# Edits to a nanobody against Corynebacterium acyl carrier protein

Target, acyl carrier protein from Corynebacterium: MSNDFSAQLQARFQGAQPRNDSPEPSDVYGKLTQLISKVTGITEGLERDARFEDLGVASLDFIELTVRAEDEFKVRLEEETMAEISTIGELVNYVEEHQ

Starting nanobody binder, numbered sequentially along its chain: EVQLVESGGGLVQAGGSLRLFCAASGFTNNGFPIAWLRQAPGKRREWVADILYEGIAAYADSVKDRFTISRDNAKNTVSLQMNSLKPEDTAIYFCARPGGAAGYFLSPNVELYKYWGQGTQVTVSS

This is the structural model for those sequences.
């Protein structure tokens, strides 16, 4: 990898602000969809079978999502792992299996 | 219908320049990186350069300082300016876009690229 993920993220992360007052979800699916919404602003179409490549997300937003998900769920989401994942549900399953 | 269409290839003398273009259409999300890869005769495809939607780019060592990738998000096009061309740059050049979750990252891993154009031939004569 020729780029530094941390450097890519720092330019974006400084502007983050929480706006979501919803009750905190207790399961991985609910936590992950809440995180997607916080990072990207997308609030619909986040079903388990939704494909990441079809979400309206640009590269830096997805990188930020990945870093935040690693921190929240205490898992590693490396390129090799993410190459096996196409949908929200598949990421949820991976997280549930590796917490 | 998703499409990637390359253009701008041709025959050029060593030391010369070419500019390749890639037009992308029909994708539901245009926020993915787009890359150029190439395949020389008898060789495997190799990653050349890629660029994030936001304009951050990476290059293979063999083309660094000679090639420049850029994108125009309003037209959904990516270009590759190739300067100081060498006979070893002779190849079919492909525009490609990754799929899946890993595809949002810049990566030299050819296996991540799921959508490919037909390719455009670049021939550099000595």
């Amino acid at each position: 990898m020729s780029n530094d993920f941390s450097a890519q993220l720092q330019a974006r992360f400084q502007g983050a602000q929480p706006r979501n007052d919803s009750p905190e979800p207790s399961d991985v699916y609910g936590k992950l969809t809440q995180l997607i919404s916080k990072v990207t602003g997308i609030t619909e179409g986040l079903e388990r079978d939704a494909r990441f490549e079809d979400l309206g997300v640009a590269s830096l937003d997805f990188i930020e999502l990945t870093v935040r998900a690693e921190d929240e769920f205490k898992v590693r989401l490396e390129e090799e792992t993410m190459a096996e994942i196409s949908t929200i549900g598949e990421l949820v399953n991976y997280v549930e299996e590796h917490q | 219908e998703v499409q990637l269409v390359e253009s701008g290839g041709g025959l050029v003398q060593a030391g010369g320049s070419l500019r390749l273009f890639c037009a992308a259409s029909g994708f539901t999300n245009n926020g993915f990186p787009i890359a150029w890869l190439r395949q020389a005769p008898g060789k495997r495809r190799e990653w050349v350069a890629d660029i994030l939607y936001e304009g951050i780019a990476a290059y293979a060592d063999s083309v660094k300082d000679r090639f420049t990738i850029s994108r125009d998000n309003a037209k959904n096009t990516v270009s590759l300016q190739m300067n100081s061309l060498k006979p070893e740059d002779t190849a079919i050049y492909f525009c490609a876009r990754p799929g899946g979750a890993a595809g949002y990252f810049l990566s030299p891993n050819v296996e991540l690229y799921k959508y490919w154009g037909q390719g455009t031939q670049v021939t550099v004569s000595s």

All structures and changes in binding were computed predictions, and none was checked by experiment.

## Round 1

Binder Gly100 in CDR3, whose backbone hydrogen-bonded to target Glu53, was changed to Leu. The predicted effect was strongly negative, and the starting sequence remained the working design. No reliable binding pose emerged, suggesting that this spot lacked room for leucine or needed glycine's flexibility.

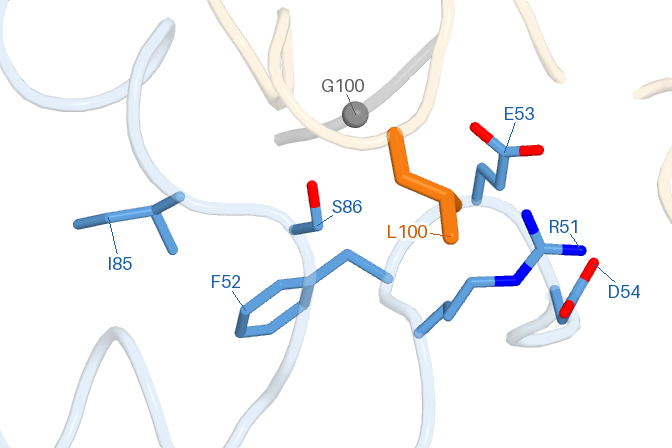
Gly100 (gray) to Leu (orange), overlaid on the earlier pose, with target residues including Phe52, Glu53 and Ile85 in blue. Throughout, dashed lines are the polar contacts of just the one model drawn; the text counts only contacts that most of the models share.

## Round 2

Glu54 to Lys in CDR2 was paired with Ala102 to Leu in CDR3. Glu54 had hydrogen-bonded to the backbone of target Leu60, while Ala102 had contacted target Met82 and Ala83. The variant was predicted to bind worse and was dropped. It could not be placed confidently, and either charge reversal or added bulk could have been responsible.

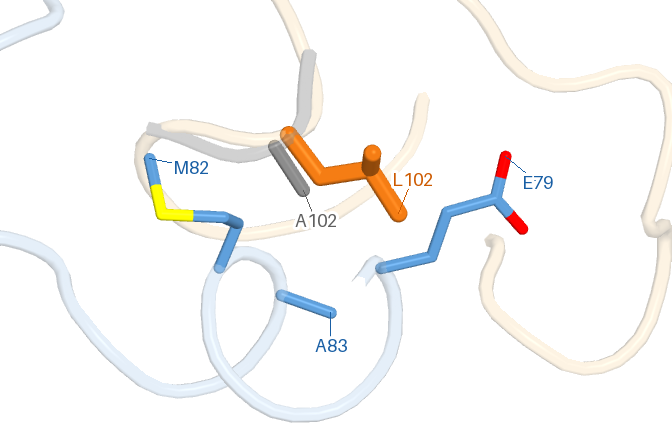
Ala102 to Leu, with target Glu79, Met82 and Ala83.

## Round 3

Binder Leu52, which rested against target Ser59, became Tyr, and Leu106, which had no stable contact, became Phe. Predicted binding was essentially unchanged, so neither was kept. Tyr52 also reached target Leu60 and Ile63, and Phe106 grazed target Glu79, but losses elsewhere may have offset these gains.

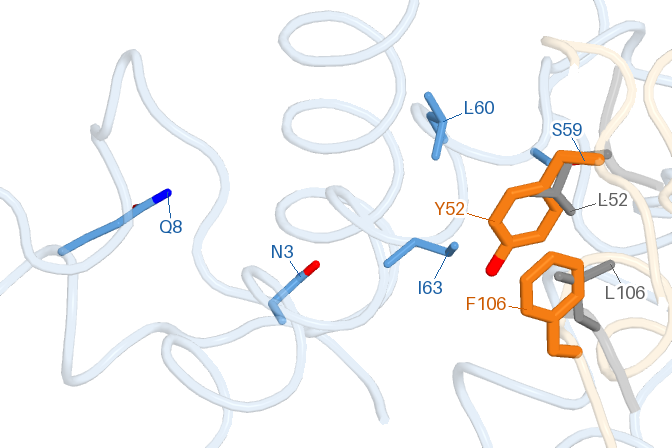
Leu52 to Tyr and Leu106 to Phe, with target Ser59, Leu60 and Ile63.

## Round 4

Binder Ala101 was changed to Glu. It had nestled among target Phe52, Phe62, Met82 and Ile85, sharing a backbone hydrogen bond with the last. The edit had a large negative predicted effect and was rejected. No dependable pose was found, plausibly because burying a charge among hydrophobic side chains is costly.

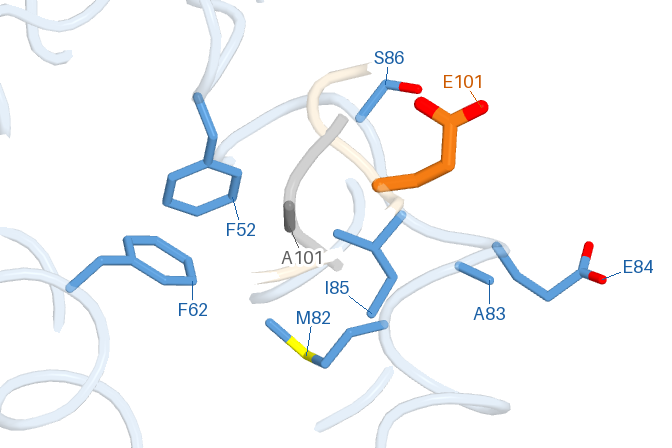
Ala101 to Glu, overlaid on the earlier pose, with target Phe52, Phe62, Met82 and Ile85.

## Round 5

In CDR2, Tyr53, which lay against target Ala58, was changed to Leu. The predicted effect was neutral, and Tyr53 stayed. Leu53 only brushed target Ser59, suggesting that the aromatic contact was dispensable.

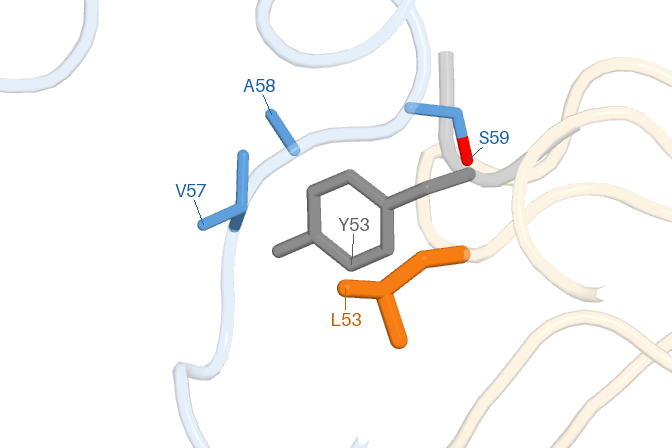
Tyr53 to Leu, with target Val57, Ala58 and Ser59.

## Round 6

Gly100 to Arg placed a positive charge at the binder position whose backbone bonded to target Glu53. This variant was predicted to bind far worse and was discarded. As with leucine, no convincing pose resulted, so space or backbone shape probably mattered more than charge pairing.

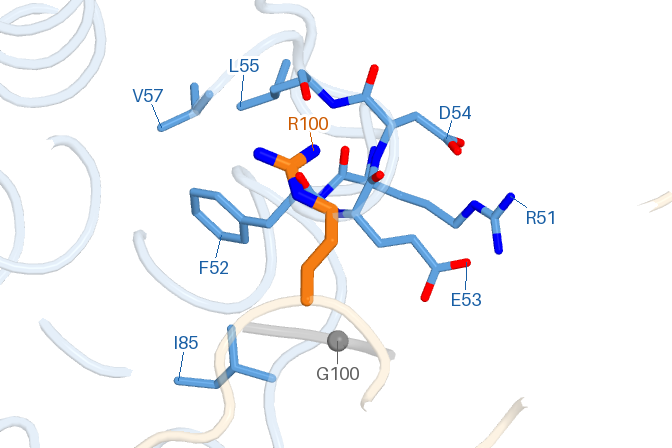
Gly100 to Arg, overlaid on the earlier pose, with target Arg51, Glu53 and Asp54.

## Round 7

In CDR1, Gly31, whose backbone hydrogen-bonded to target Ser59, was changed to Ile. The predicted effect was positive, and Ile31 entered the working design. It traded that bonding for packing along target Gly56, Val57 and Ala58, while binder Glu54 gained a bond to the Ser59 backbone and binder Gly100 lost its bond to target Glu53. Replacing glycine may have steadied CDR1 against this target loop.

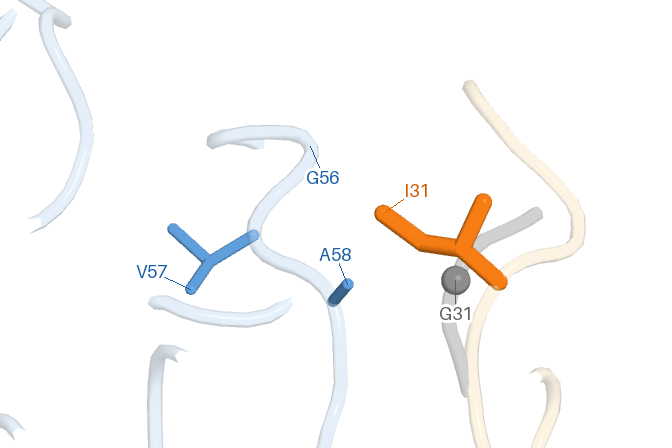
Gly31 to Ile, with target Gly56, Val57 and Ala58.

## Round 8

Leu112 in CDR3, which leaned on target Glu79 and Glu80, was changed to His. The variant was predicted to bind worse, so leucine was retained. His112 hydrogen-bonded to Glu79 but no longer touched Glu80. A polar bond competing with water may have been a poor substitute for leucine's broader packing.

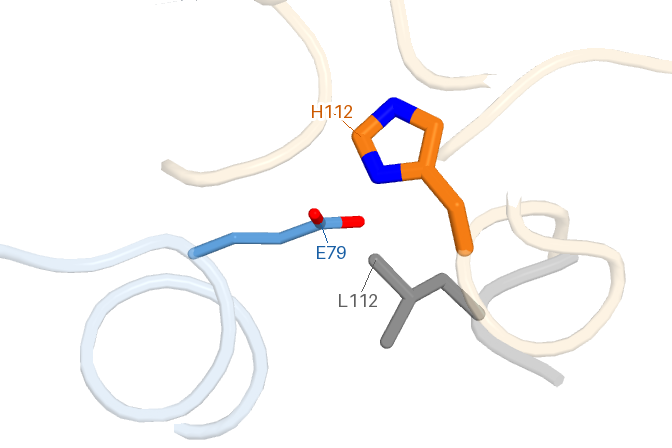
Leu112 to His beside target Glu79, with the old binder overlaid on the new pose.

## Round 9

Phe105 to Tyr added a hydroxyl to a CDR3 ring that touched target Phe62, Ile63, Thr66 and Met82. Predicted binding hardly moved, and the working design stood. Tyr105 hydrogen-bonded to Thr66 and reached target Glu79 but left Phe62, apparently an even exchange.

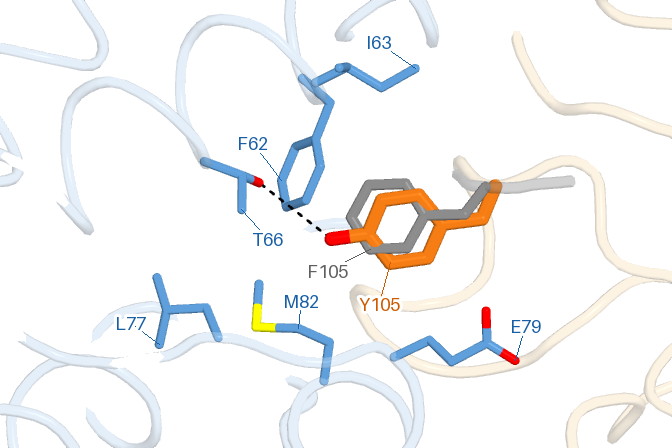
Phe105 to Tyr, with target Phe62, Ile63, Thr66, Glu79 and Met82.

## Round 10

Binder Ala101 was changed to Pro. In the working design it touched target Phe62 and Met82 and made backbone hydrogen bonds with Met82 and Ile85. The predicted effect was negative, and the edit was dropped.

Pro101 contacted target Phe52 and Phe62, but both bonds disappeared, as did the one between binder Ala102 and target Met82. Proline lacks an amide hydrogen and restricts the chain, which likely disrupted this backbone pairing.

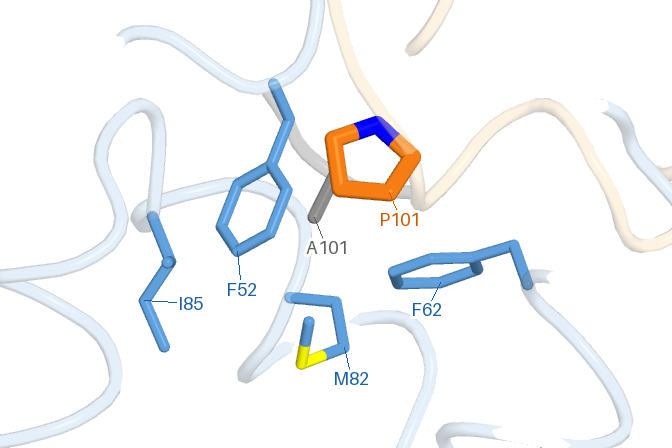
Ala101 to Pro, with target Phe52, Phe62, Met82 and Ile85.

## Round 11

Pro33 in CDR1, which sat against target Ser59, was changed to Ser. The variant was predicted to bind far better and became the working design. Ser33 made no lasting target contact, although binder Tyr104 now reached Ser59. The contacts did not explain so large a gain; release of proline's constraint on the loop was one possibility.

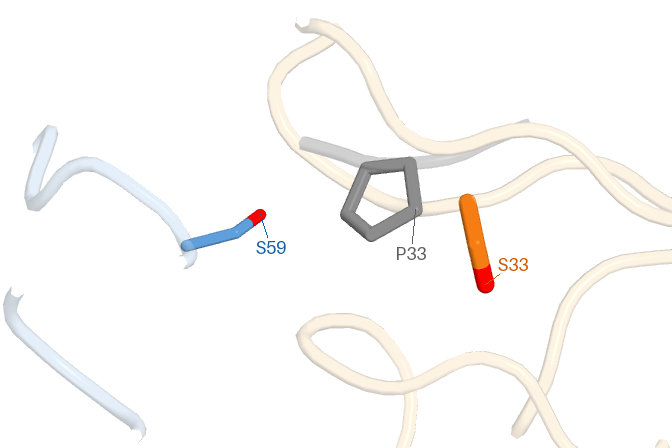
Pro33 to Ser, with target Ser59.

## Round 12

The binder edits Asn29 to Gly and Ala101 to Trp came together. Asn29 had bonded to the backbone of target Glu53, and Ala101 had contacted target Phe62, Met82 and Ile85. Their predicted effect was strongly negative, and both were discarded.

Gly29 lost contact, whereas Trp101 kept its backbone bonds and extended to target Leu65, Leu77 and Leu91, among others. The large ring may have crowded the target's core, or glycine may have loosened CDR1.

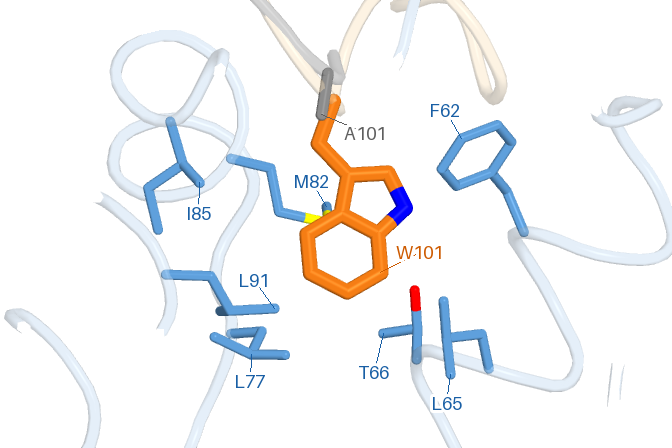
Ala101 to Trp, with target Phe62, Leu65, Leu77, Met82 and Leu91.

## Round 13

Leu112 to His was tried again, now in the binder carrying Ser33, where leucine still lay across target Glu79 and Glu80. Predicted binding was far worse, and Leu112 stayed. This time histidine merely skimmed target Ala83, suggesting that the packing was lost without any compensating bond.

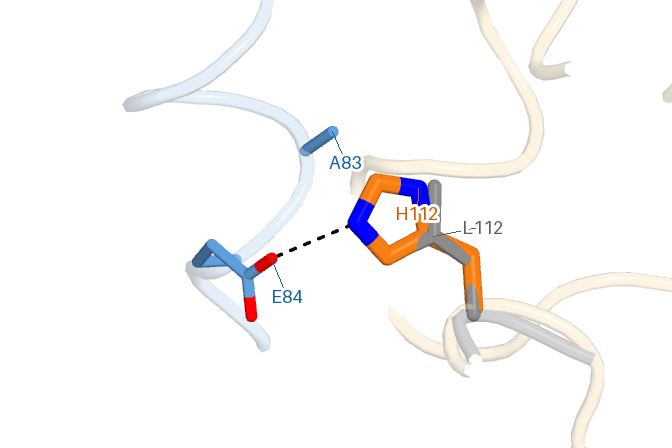
Leu112 to His near target Ala83 and Glu84, with the old binder overlaid on the new pose.

## Round 14

Binder Glu54, hydrogen-bonded to the side chain and backbone of target Ser59, became Ile, while Gly99, in faint contact with target Met82 and Ala83, became Ala. The pair had a negative predicted effect and was not kept. Ile54 rested on target Leu60 and Ala99 on Ala83. Losing the Ser59 bonds was a plausible cause, though neither edit was tested alone.

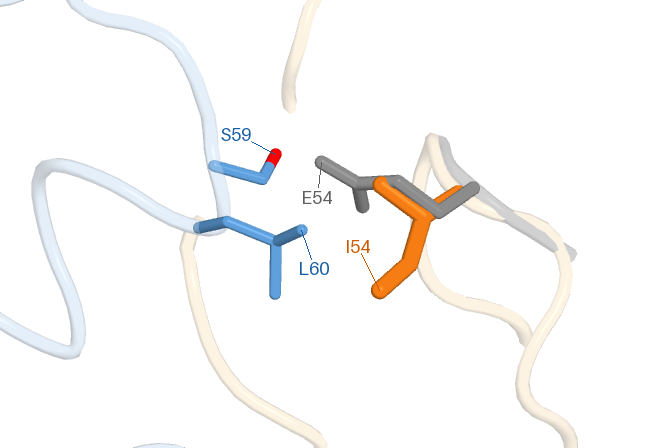
Glu54 to Ile near target Ser59 and Leu60, with the old binder overlaid on the new pose.

## Round 15

In CDR3, Gly100 to Leu was combined with Ser107 to His. Gly100 had lightly touched target Met82, Ala83, Ile85 and Ser86, and Ser107 had hydrogen-bonded to target Glu79. Predicted to bind far worse, the variant was set aside. Its pose was unresolved, as with Leu100 alone in round 1, so that edit probably sufficed to explain the loss.

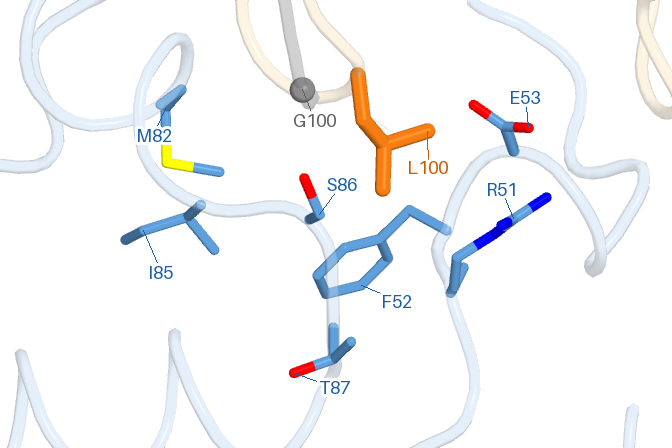
Gly100 to Leu, overlaid on the earlier pose, with target Met82, Ile85 and Ser86.

## Round 16

Pro98 to Lys accompanied Ala101 to Leu in CDR3. Pro98 had no stable target contact, while Ala101 touched target Phe62 and Met82 and paired with the backbone of Met82 and Ile85. The predicted effect was positive, and both edits joined the working design.

Leu101 preserved those contacts and added packing against target Phe52, Ile85 and Ser86, while Lys98 found no steady partner. Better filling of the hydrophobic pocket was a likely reason, but removing proline could also have contributed.

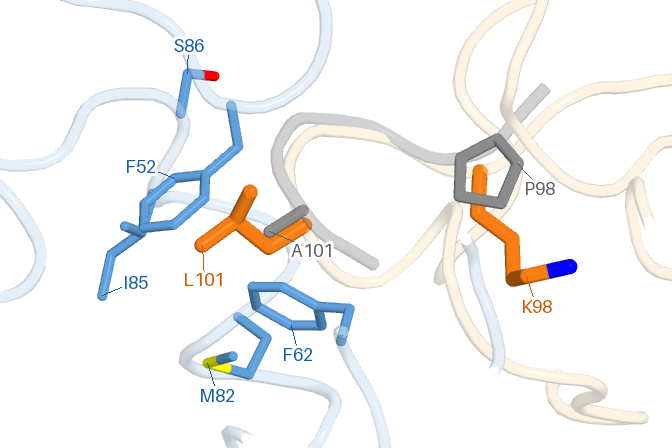
Ala101 to Leu and Pro98 to Lys, with target Phe52, Phe62, Met82, Ile85 and Ser86.

## Round 17

Binder Ile31, by now touching only target Val57, was changed to Ala. There was little predicted difference, and Ile31 was kept. The Ala31 backbone bonded to target Ser59, while binder Tyr104 lost contact with Val57. The gain in round 7 may therefore have owed more to replacing glycine than to isoleucine's bulk.

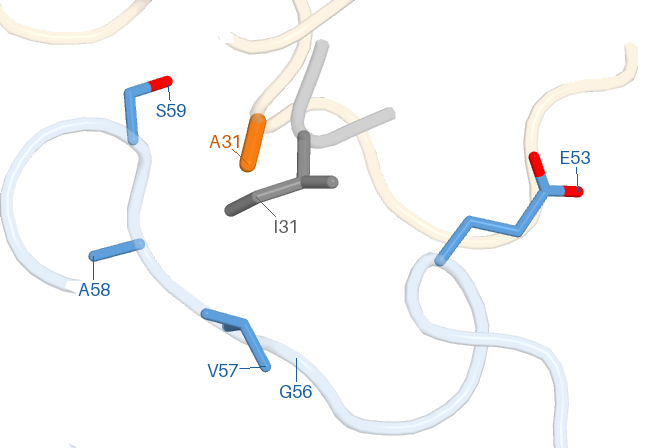
Ile31 to Ala, with target Gly56, Val57, Ala58 and Ser59.

## Round 18

Asn29 in CDR1 was changed to Phe. It had hydrogen-bonded to the backbone of target Glu53 and Asp54 and touched Gly56. The variant was predicted to bind worse and was dropped. Phe29 held no steady contact, and CDR2 lost some contacts with target Ser59 and Leu60. The ring's inability to replace the amide's hydrogen bonds was the probable cause.

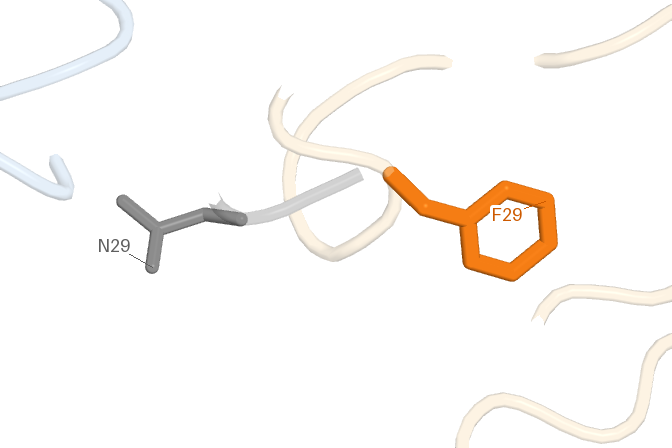
Asn29 to Phe, with the old binder overlaid on the new pose and no target residue near enough to draw.

## Round 19

Binder Arg97, which grazed target Glu53, and Leu101, seated among target Phe52, Phe62, Met82 and Ile85, were both changed to Phe. The predicted effect was strongly negative, and neither was adopted. Phe97 had no stable contact, while Phe101 kept the backbone bonds and reached target Leu91. Binder Gly100 and Tyr104 lost bonds to target Ala83 and Val57, respectively. The rigid ring at 101 may have displaced CDR3, although losing Arg97 could also have mattered.

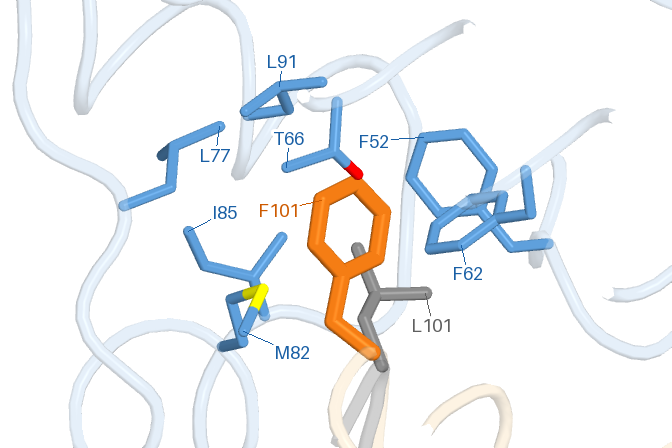
Leu101 to Phe, with target Phe52, Phe62, Met82, Ile85 and Leu91.

## Final design

The best design came from round 16 and was predicted to bind far better than the start. It carried Gly31 to Ile, Pro33 to Ser, Pro98 to Lys and Ala101 to Leu.

Final sequence: EVQLVESGGGLVQAGGSLRLFCAASGFTNNIFSIAWLRQAPGKRREWVADILYEGIAAYADSVKDRFTISRDNAKNTVSLQMNSLKPEDTAIYFCARKGGLAGYFLSPNVELYKYWGQGTQVTVSS

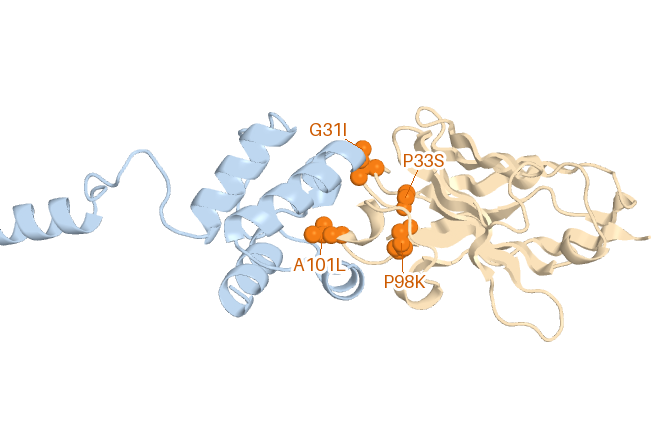
The final complex, with the target pale blue, the binder pale orange and the changed side chains as orange spheres.

## What this target wants from a binder

The predictions favored a CDR3 that placed an aliphatic residue at 101, leucine in the best design, among target Phe52, Phe62, Met82 and Ile85 while pairing with the target backbone. Beside it, binder Tyr104 spanned target Phe52 and Phe62, and Phe or Tyr at 105 met target Ile63 and Thr66. Binder Ser107 bonded to target Glu79, and Leu112 covered Glu79 and Glu80.

Elsewhere in the binder, the models favored hydrogen-bonding side chains at Asn29 and Glu54, Ile or Ala at 31, and Ser over Pro at 33. They disfavored bulky replacements for Gly100, Glu or Pro at 101, Phe at 29 and His at 112. Aromatic residues at 101 also fared poorly despite extensive contacts, although they were tested only alongside other edits.